# Side-chain replacements in a minibinder for a PadR-like regulator

The target is a PadR-like family transcriptional regulator from Halomicrobium, possibly just one domain of it.

Target sequence: MTRDKSERHGQTATESDVTHRLESVLDLTGFQRDVLLVIVDSDETWPSGAAITRSFERIWHTEINRSRVYQNLDKLQEQGFVTTYPIDGRTKGYSLTDHGENAMLAYRRWMLSCLSNDHADATASGT

Starting binder sequence: AFEELRRALGRAGDAIQNNAPLAEIARRLDEFLDAFKRARDAYPGDDEDEEELLIRSFRMLLVLRLELRDRIRRAQ

The two are predicted to dock like this:
Amino acid sequence: MTRDKSERHGQTATESDVTHRLESVLDLTGFQRDVLLVIVDSDETWPSGAAITRSFERIWHTEINRSRVYQNLDKLQEQGFVTTYPIDGRTKGYSLTDHGENAMLAYRRWMLSCLSNDHADATASGT
Amino acid sequence: AFEELRRALGRAGDAIQNNAPLAEIARRLDEFLDAFKRARDAYPGDDEDEEELLIRSFRMLLVLRLELRDRIRRAQ
Repeated sequence: MTRDKSERHGQTATESDVTHRLESVLDLTGFQRDVLLVIVDSDETWPSGAAITRSFERIWHTEINRSRVYQNLDKLQEQGFVTTYPIDGRTKGYSLTDHGENAMLAYRRWMLSCLSNDHADATASGT
Repeated sequence: AFEELRRALGRAGDAIQNNAPLAEIARRLDEFLDAFKRARDAYPGDDEDEEELLIRSFRMLLVLRLELRDRIRRAQ
């Protein structure tokens, strides 16, 4: 369930805002979250869609559909997670917004808390 | 290769959770990355459990690297 887009100033980092930011990230697809992780991990301040694609291909040793990357970057921009910067007349760079940075911090904290739960899940489920 | 990856993930996660010295965290992350690369290169593409571990390892590698960078910054 995606949260309605809101123009409210309640985007500040209170406990309620942190919880809502995590929920918005968990509502994304796994691939969308992976795109955000690649952007945050990048050595470039404004990686292009091509640079993001190459990062996926380097990590996985497999070709990644470039159109899929761009389509999901567009969705992430619409949802307020990323913003763009014109590198030149045809090329855009991408970076996280303040909302995106705070949301990915909440996601990182959640992932770290899941290390104990991942162990427990693997033991309990047996699969 | 995949059992090695699972253990390396666990040791890197434990180092972060136990607030090990920064040098130890960095070493465990390097070991984790190396284990990921070996498992990725050994993966034949036909096992859901192995694929899930690769995906989870990829995400955790980036998460732990970001956490280490923050801890280094705070220690300065």

Every structure and binding effect described here was predicted by computation, and none was measured.

1. R59L came out far behind the starting design, the initial running best, in the prediction. Arg59, on the binder's third helix, had lain against the target's Asp34 and Leu37 and formed a salt bridge with Asp34. Leucine is shorter and cannot pair with a carboxylate, so the lost bridge is a plausible cause. The variant could not be placed reliably on the target, leaving its contacts unknown.

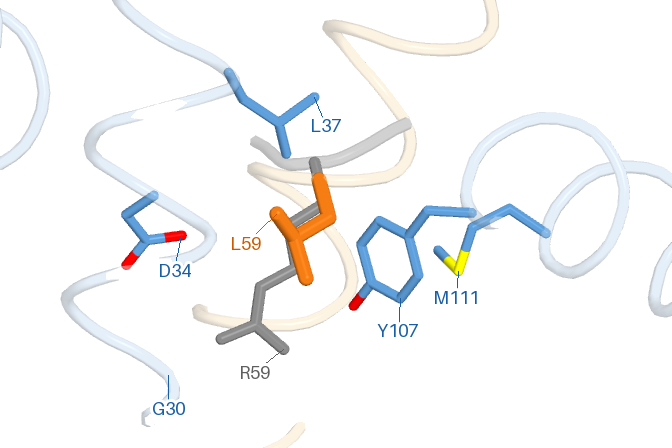
R59L near the target's Asp34 and Leu37, with the old side chain in gray, the new one in orange and target residues in blue. These views use one predicted model apiece and draw its polar contacts as dashes; the text counts only contacts that most of the models share.

2. With R40L, the variant fell behind the running best in the prediction. Arg40, on the binder's second helix, had touched the target's Trp60 and His61 and hydrogen-bonded to the backbone of its Ile59. Leucine kept the contact with both rings but has no side-chain donor for that bond. The binder's Asp41 also lost its hydrogen bond to His61, suggesting that nonpolar contact alone served this patch less well.

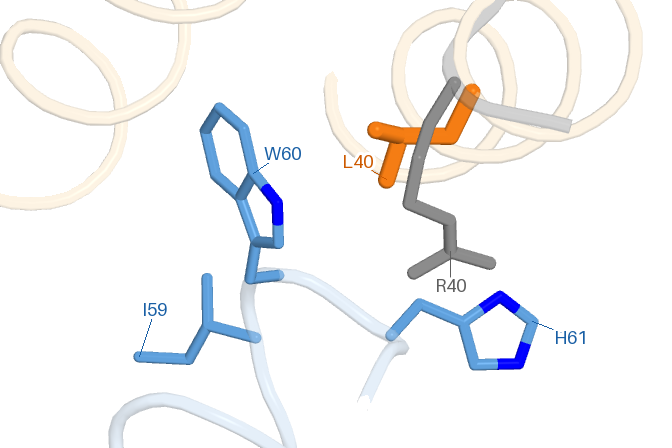
R40L with the target's Ile59, Trp60 and His61, the old binder overlaid on the new pose.

3. The prediction put I55Y far behind. Both the isoleucine and the tyrosine at this third-helix position rested against the target's Trp60, while the hydrogen bond from the binder's Asp41 to the target's His61 disappeared. The bulkier ring may have disturbed the fit nearby, but the contacts do not fully explain so large a setback.

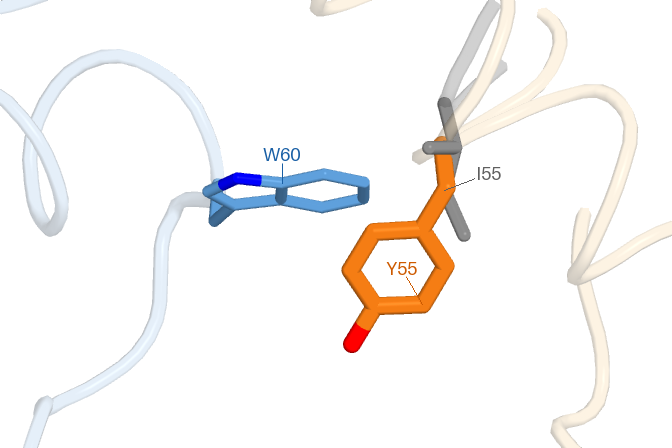
I55Y beside the target's Trp60.

4. L64Y finished far behind the running best in the prediction. The binder's Leu64, in the third helix, had only grazed the target's Leu112, and tyrosine made fuller contact with it. Elsewhere, however, the binder's Gln17 lost its hydrogen bond to the Leu112 backbone, its Phe36 left the target's Trp60, and its Asp41 no longer bonded to the target's His61. Such scattered losses suggest that the larger side chain shifted the binder, making one local gain costly.

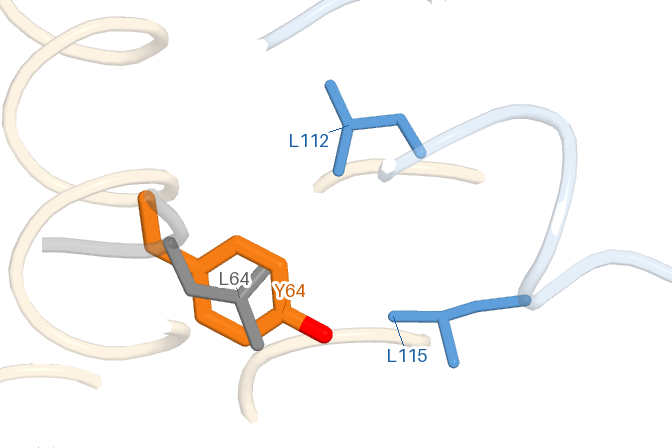
L64Y with the target's Leu112 and Leu115.

5. For E67Y, the predicted result was far behind. Glu67, further along the binder's third helix, had formed a salt bridge with the target's Arg108 and leaned against its Leu112. Tyrosine hardly reached either. The binder's Gln17 also gave up its bond to the Leu112 backbone and touched the target's Ser116 instead. A neutral ring was probably a poor substitute for a carboxylate facing an arginine.

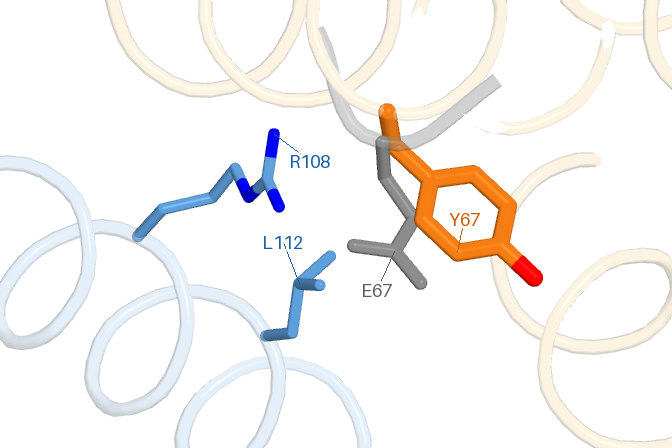
E67Y with the target's Arg108 and Leu112.

6. F36V came out far behind in the prediction. From the binder's second helix, Phe36 had reached the target's Ile59 and Trp60, whereas valine made no lasting contact with the target. The binder's Arg40 also lost its hydrogen bond to the Ile59 backbone. Valine was probably too short to span the gap, and its branching close to the backbone is generally less comfortable in a helix.

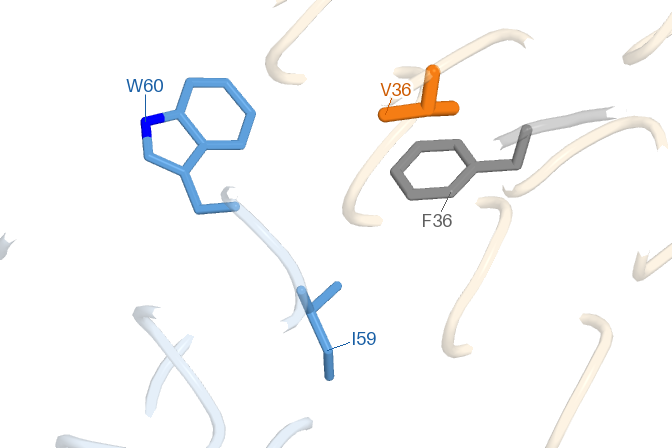
F36V with the target's Ile59 and Trp60.

7. In the prediction, R69M landed far behind the running best. Arg69, late in the binder's third helix, had hydrogen-bonded to the backbone of the target's Val40 and formed a salt bridge with the target's Asp41. Methionine is long and flexible but uncharged, and it found no stable partner. Losing the charge pair may have been costly in this design, although the backbone bond vanished with it and the two effects cannot be separated here.

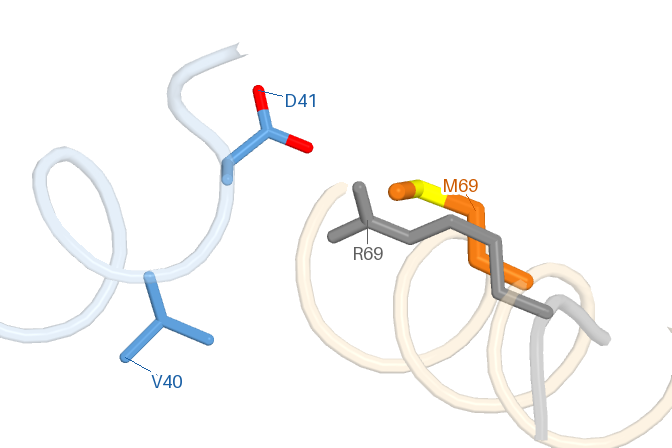
R69M with the target's Val40 and Asp41.

8. F58M was far behind in the prediction. The ring of Phe58, in the binder's third helix, had sat against the target's Asp34, Ile59 and Trp60. Methionine kept Ile59 and Trp60 but lost Asp34. The binder's second helix suffered too: Phe36 parted from Ile59, and Arg40 lost both its Ile59 backbone bond and its contact with Trp60. The phenyl ring's particular shape may have helped seat both helices.

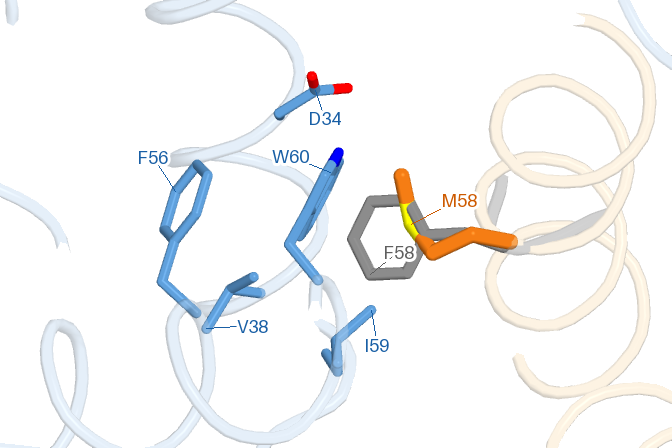
F58M among the target's Asp34, Val38, Phe56, Ile59 and Trp60.

9. The E67S variant trailed far behind in the prediction. At binder position 67, serine still touched the target's Arg108 and hydrogen-bonded to it, but the glutamate's salt bridge and its contact with the target's Leu112 were gone. Taken with E67Y, this suggests that a neutral hydroxyl, on a small or a large side chain, could not replace glutamate's combination of charge and reach.

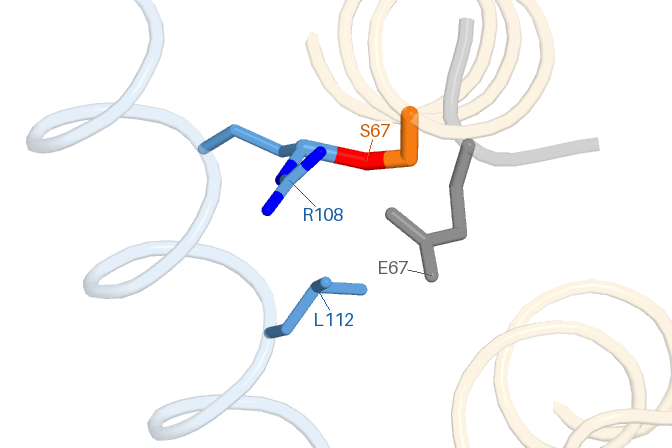
E67S with the target's Arg108 and Leu112.

10. R59F ended far behind the running best in the prediction. As with leucine at this binder position, no trustworthy binding arrangement emerged. Phenylalanine offers plenty of nonpolar surface but nothing to replace the arginine's salt bridge with the target's Asp34. That both an aliphatic and an aromatic replacement fared so poorly points toward a need for the positive charge.

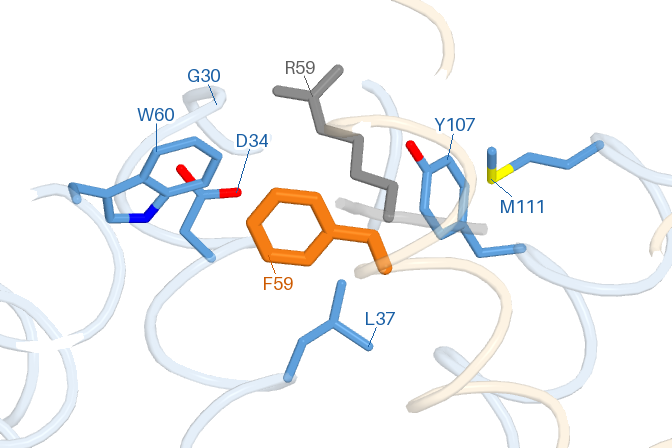
R59F near the target's Gly30, Asp34, Leu37 and Trp60.

11. The prediction placed F58Y far behind. Tyrosine adds only a hydroxyl to the binder's Phe58, and it still met the target's Ile59 and Trp60. Like methionine, though, it lost contact with the target's Asp34, and this time the binder's Phe36 came away from Trp60. The site seemed to demand a close match in shape, which being aromatic did not guarantee.

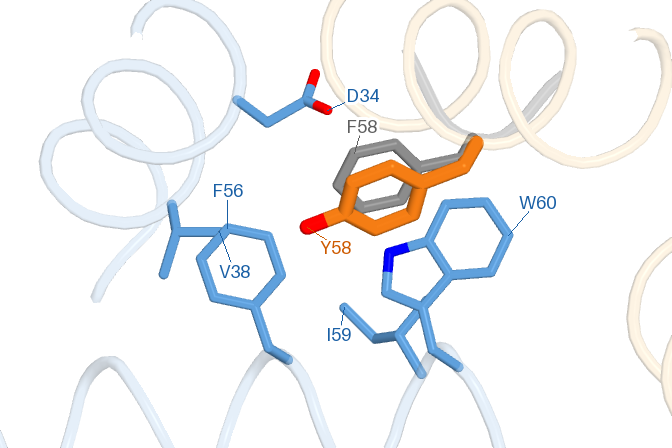
F58Y among the target's Asp34, Val38, Phe56, Ile59 and Trp60.

12. With L64R, the design came out far behind in the prediction. The binder's leucine had made only glancing contact with the target's Leu112, yet the arginine variant could not be positioned with any certainty. Tyrosine and arginine are both larger and more polar than leucine, so this position may need a compact nonpolar residue, perhaps partly to support the binder's own fold.

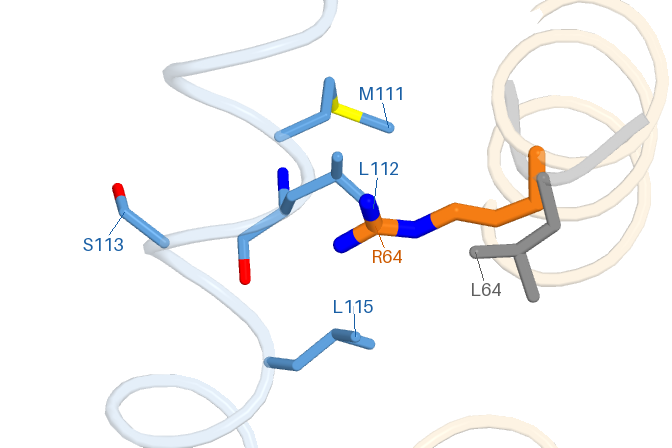
L64R with the target's Met111, Leu112 and Leu115, the variant overlaid on the earlier design's pose.

13. F36R came out about level in the prediction, and the starting design remained the running best. Arginine kept the phenylalanine's contact with the target's Trp60 and added hydrogen bonds to the backbone of Ile59 and Trp60, while the binder's Lys37 reached the target's His61. In exchange, the binder's Gln17 and Arg40 lost their bonds to the target's backbone, and its Leu54 left Trp60. Gains and losses may have cancelled. Set beside F36V, this suggests that reach mattered more here than a ring.

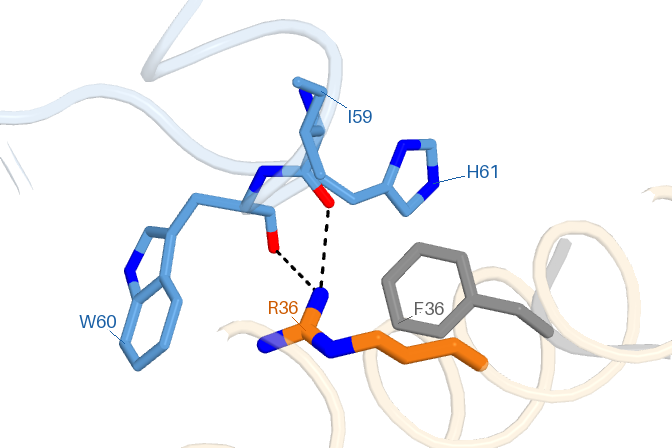
F36R with the target's Ile59, Trp60 and His61.

14. K37H came out ahead in the prediction and became the running best. Lys37, on the binder's second helix, had made no consistent target contact. Histidine hydrogen-bonded to the backbone of the target's Arg58 and Ile59 and settled against its His61. Nearby, the binder's Arg40 moved its backbone bond from Ile59 to Trp60, and its Phe58 gained the target's Phe56, though the binder's Phe36 lost Ile59 and its Leu54 lost Trp60. A compact, polar ring probably suited the exposed backbone at this helix end better than a flexible lysine did.

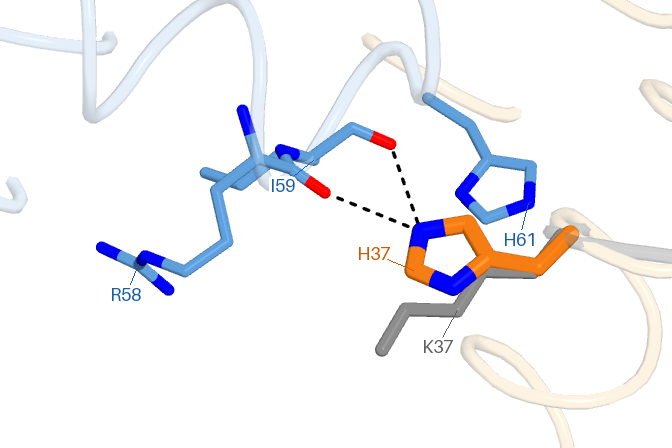
K37H with the target's Arg58, Ile59 and His61, the old binder overlaid on the new pose.

15. Added to the K37H design, L9Y finished roughly even in the prediction and was not kept. Leu9, in the binder's first helix, had just brushed the target's Leu115, and tyrosine lay against it more fully. Nothing else changed at the interface, so this extra contact apparently contributed little.

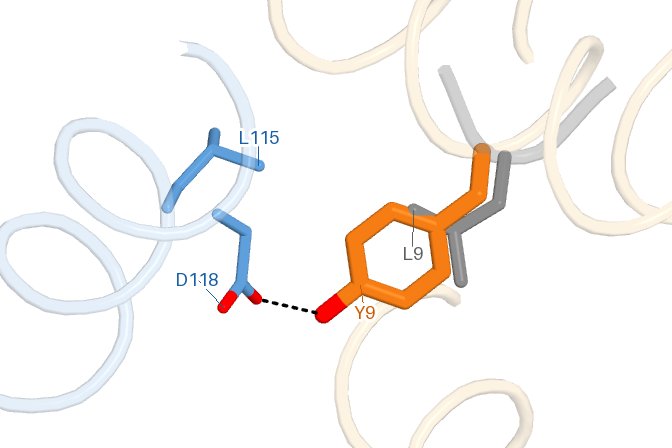
L9Y with the target's Leu115 and Asp118.

16. The prediction put L66W ahead of the K37H design, and the K37H/L66W variant became the running best. Leu66, in the binder's third helix, had touched the target's Val40, Asp41 and Arg108. Tryptophan kept Val40 and Arg108, gave up Asp41, and extended to the target's Met104 and Leu105. Its broad indole ring probably covered nonpolar surface that leucine had been too small to reach.

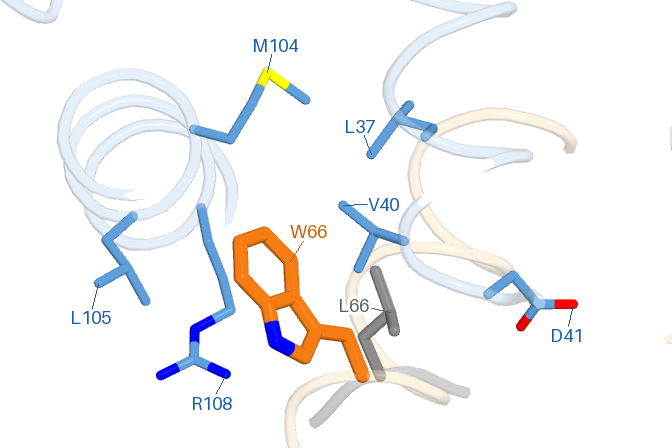
L66W among the target's Val40, Asp41, Met104, Leu105 and Arg108.

17. R69Q, made on K37H/L66W, came out neither ahead nor behind in the prediction and was not carried forward. By then the binder's Arg69 only hydrogen-bonded to the backbone of the target's Val40, without its earlier salt bridge. Glutamine made no persistent contact. The binder's Arg56 also lost a salt bridge with the target's Asp118, and its Arg59 lost a bond to the backbone of the target's Gly30. Arg69 may have become less important since R69M, but both the background and the replacement differed, so the contrast has no certain explanation.

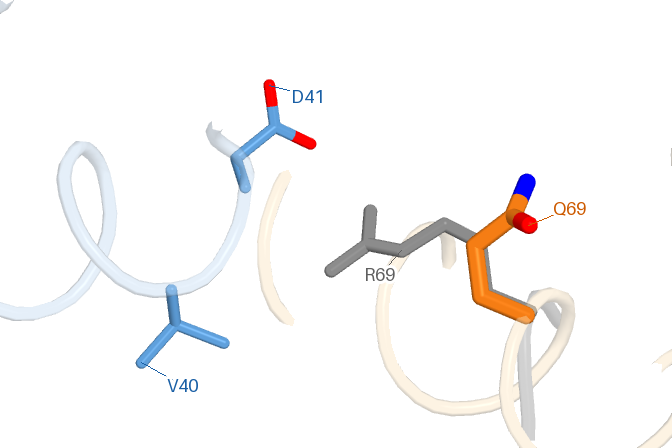
R69Q with the target's Val40 and Asp41.

The best design overall was K37H/L66W, which came out far ahead of the starting design in the prediction and had a confidently modelled interface.

Final binder sequence: AFEELRRALGRAGDAIQNNAPLAEIARRLDEFLDAFHRARDAYPGDDEDEEELLIRSFRMLLVLRWELRDRIRRAQ

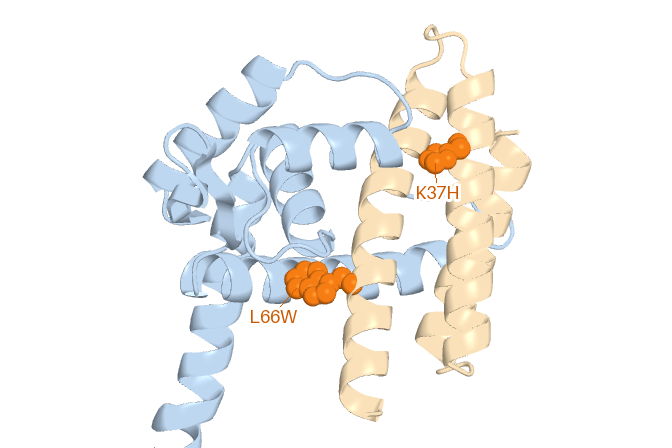
The whole final complex, with the target in pale blue, the binder in pale orange and the K37H/L66W side chains as orange spheres.

For this target, the predictions favored a third helix that combined well-fitted nonpolar side chains with complementary charges. On the binder, they favored phenylalanine at 58 against the target's Phe56, Ile59 and Trp60, arginine at 59 opposite Asp34, tryptophan at 66 over Val40, Met104 and Leu105, and glutamate at 67 opposite Arg108. The binder's Met60, Leu62 and Val63 supplied further nonpolar contact, and its Arg56, Arg65 and Asp70 paired with the target's Asp118, Asp41 and Arg108 respectively. Those positions were never varied, nor were the first helix's Asp14 and Gln17, which hydrogen-bonded to the target from Leu112 to His119.

Along the target's stretch from Arg58 to His61, the predictions favored binder side chains that could rest against the rings and bond to the backbone: histidine at 37 and arginine at 40, supported by a residue at 36 long enough to reach Trp60. They disfavored removing the charge at binder positions 40, 59 or 67, shortening 36 to valine, changing the ring at 58, and putting tyrosine at 55 or a larger, more polar residue at 64. Methionine at 69 was also unfavorable, although glutamine was tolerated there in the final design. Extra bulk improved predicted binding at 66, where it reached new nonpolar surface, but added contact alone was no reliable sign of a better design.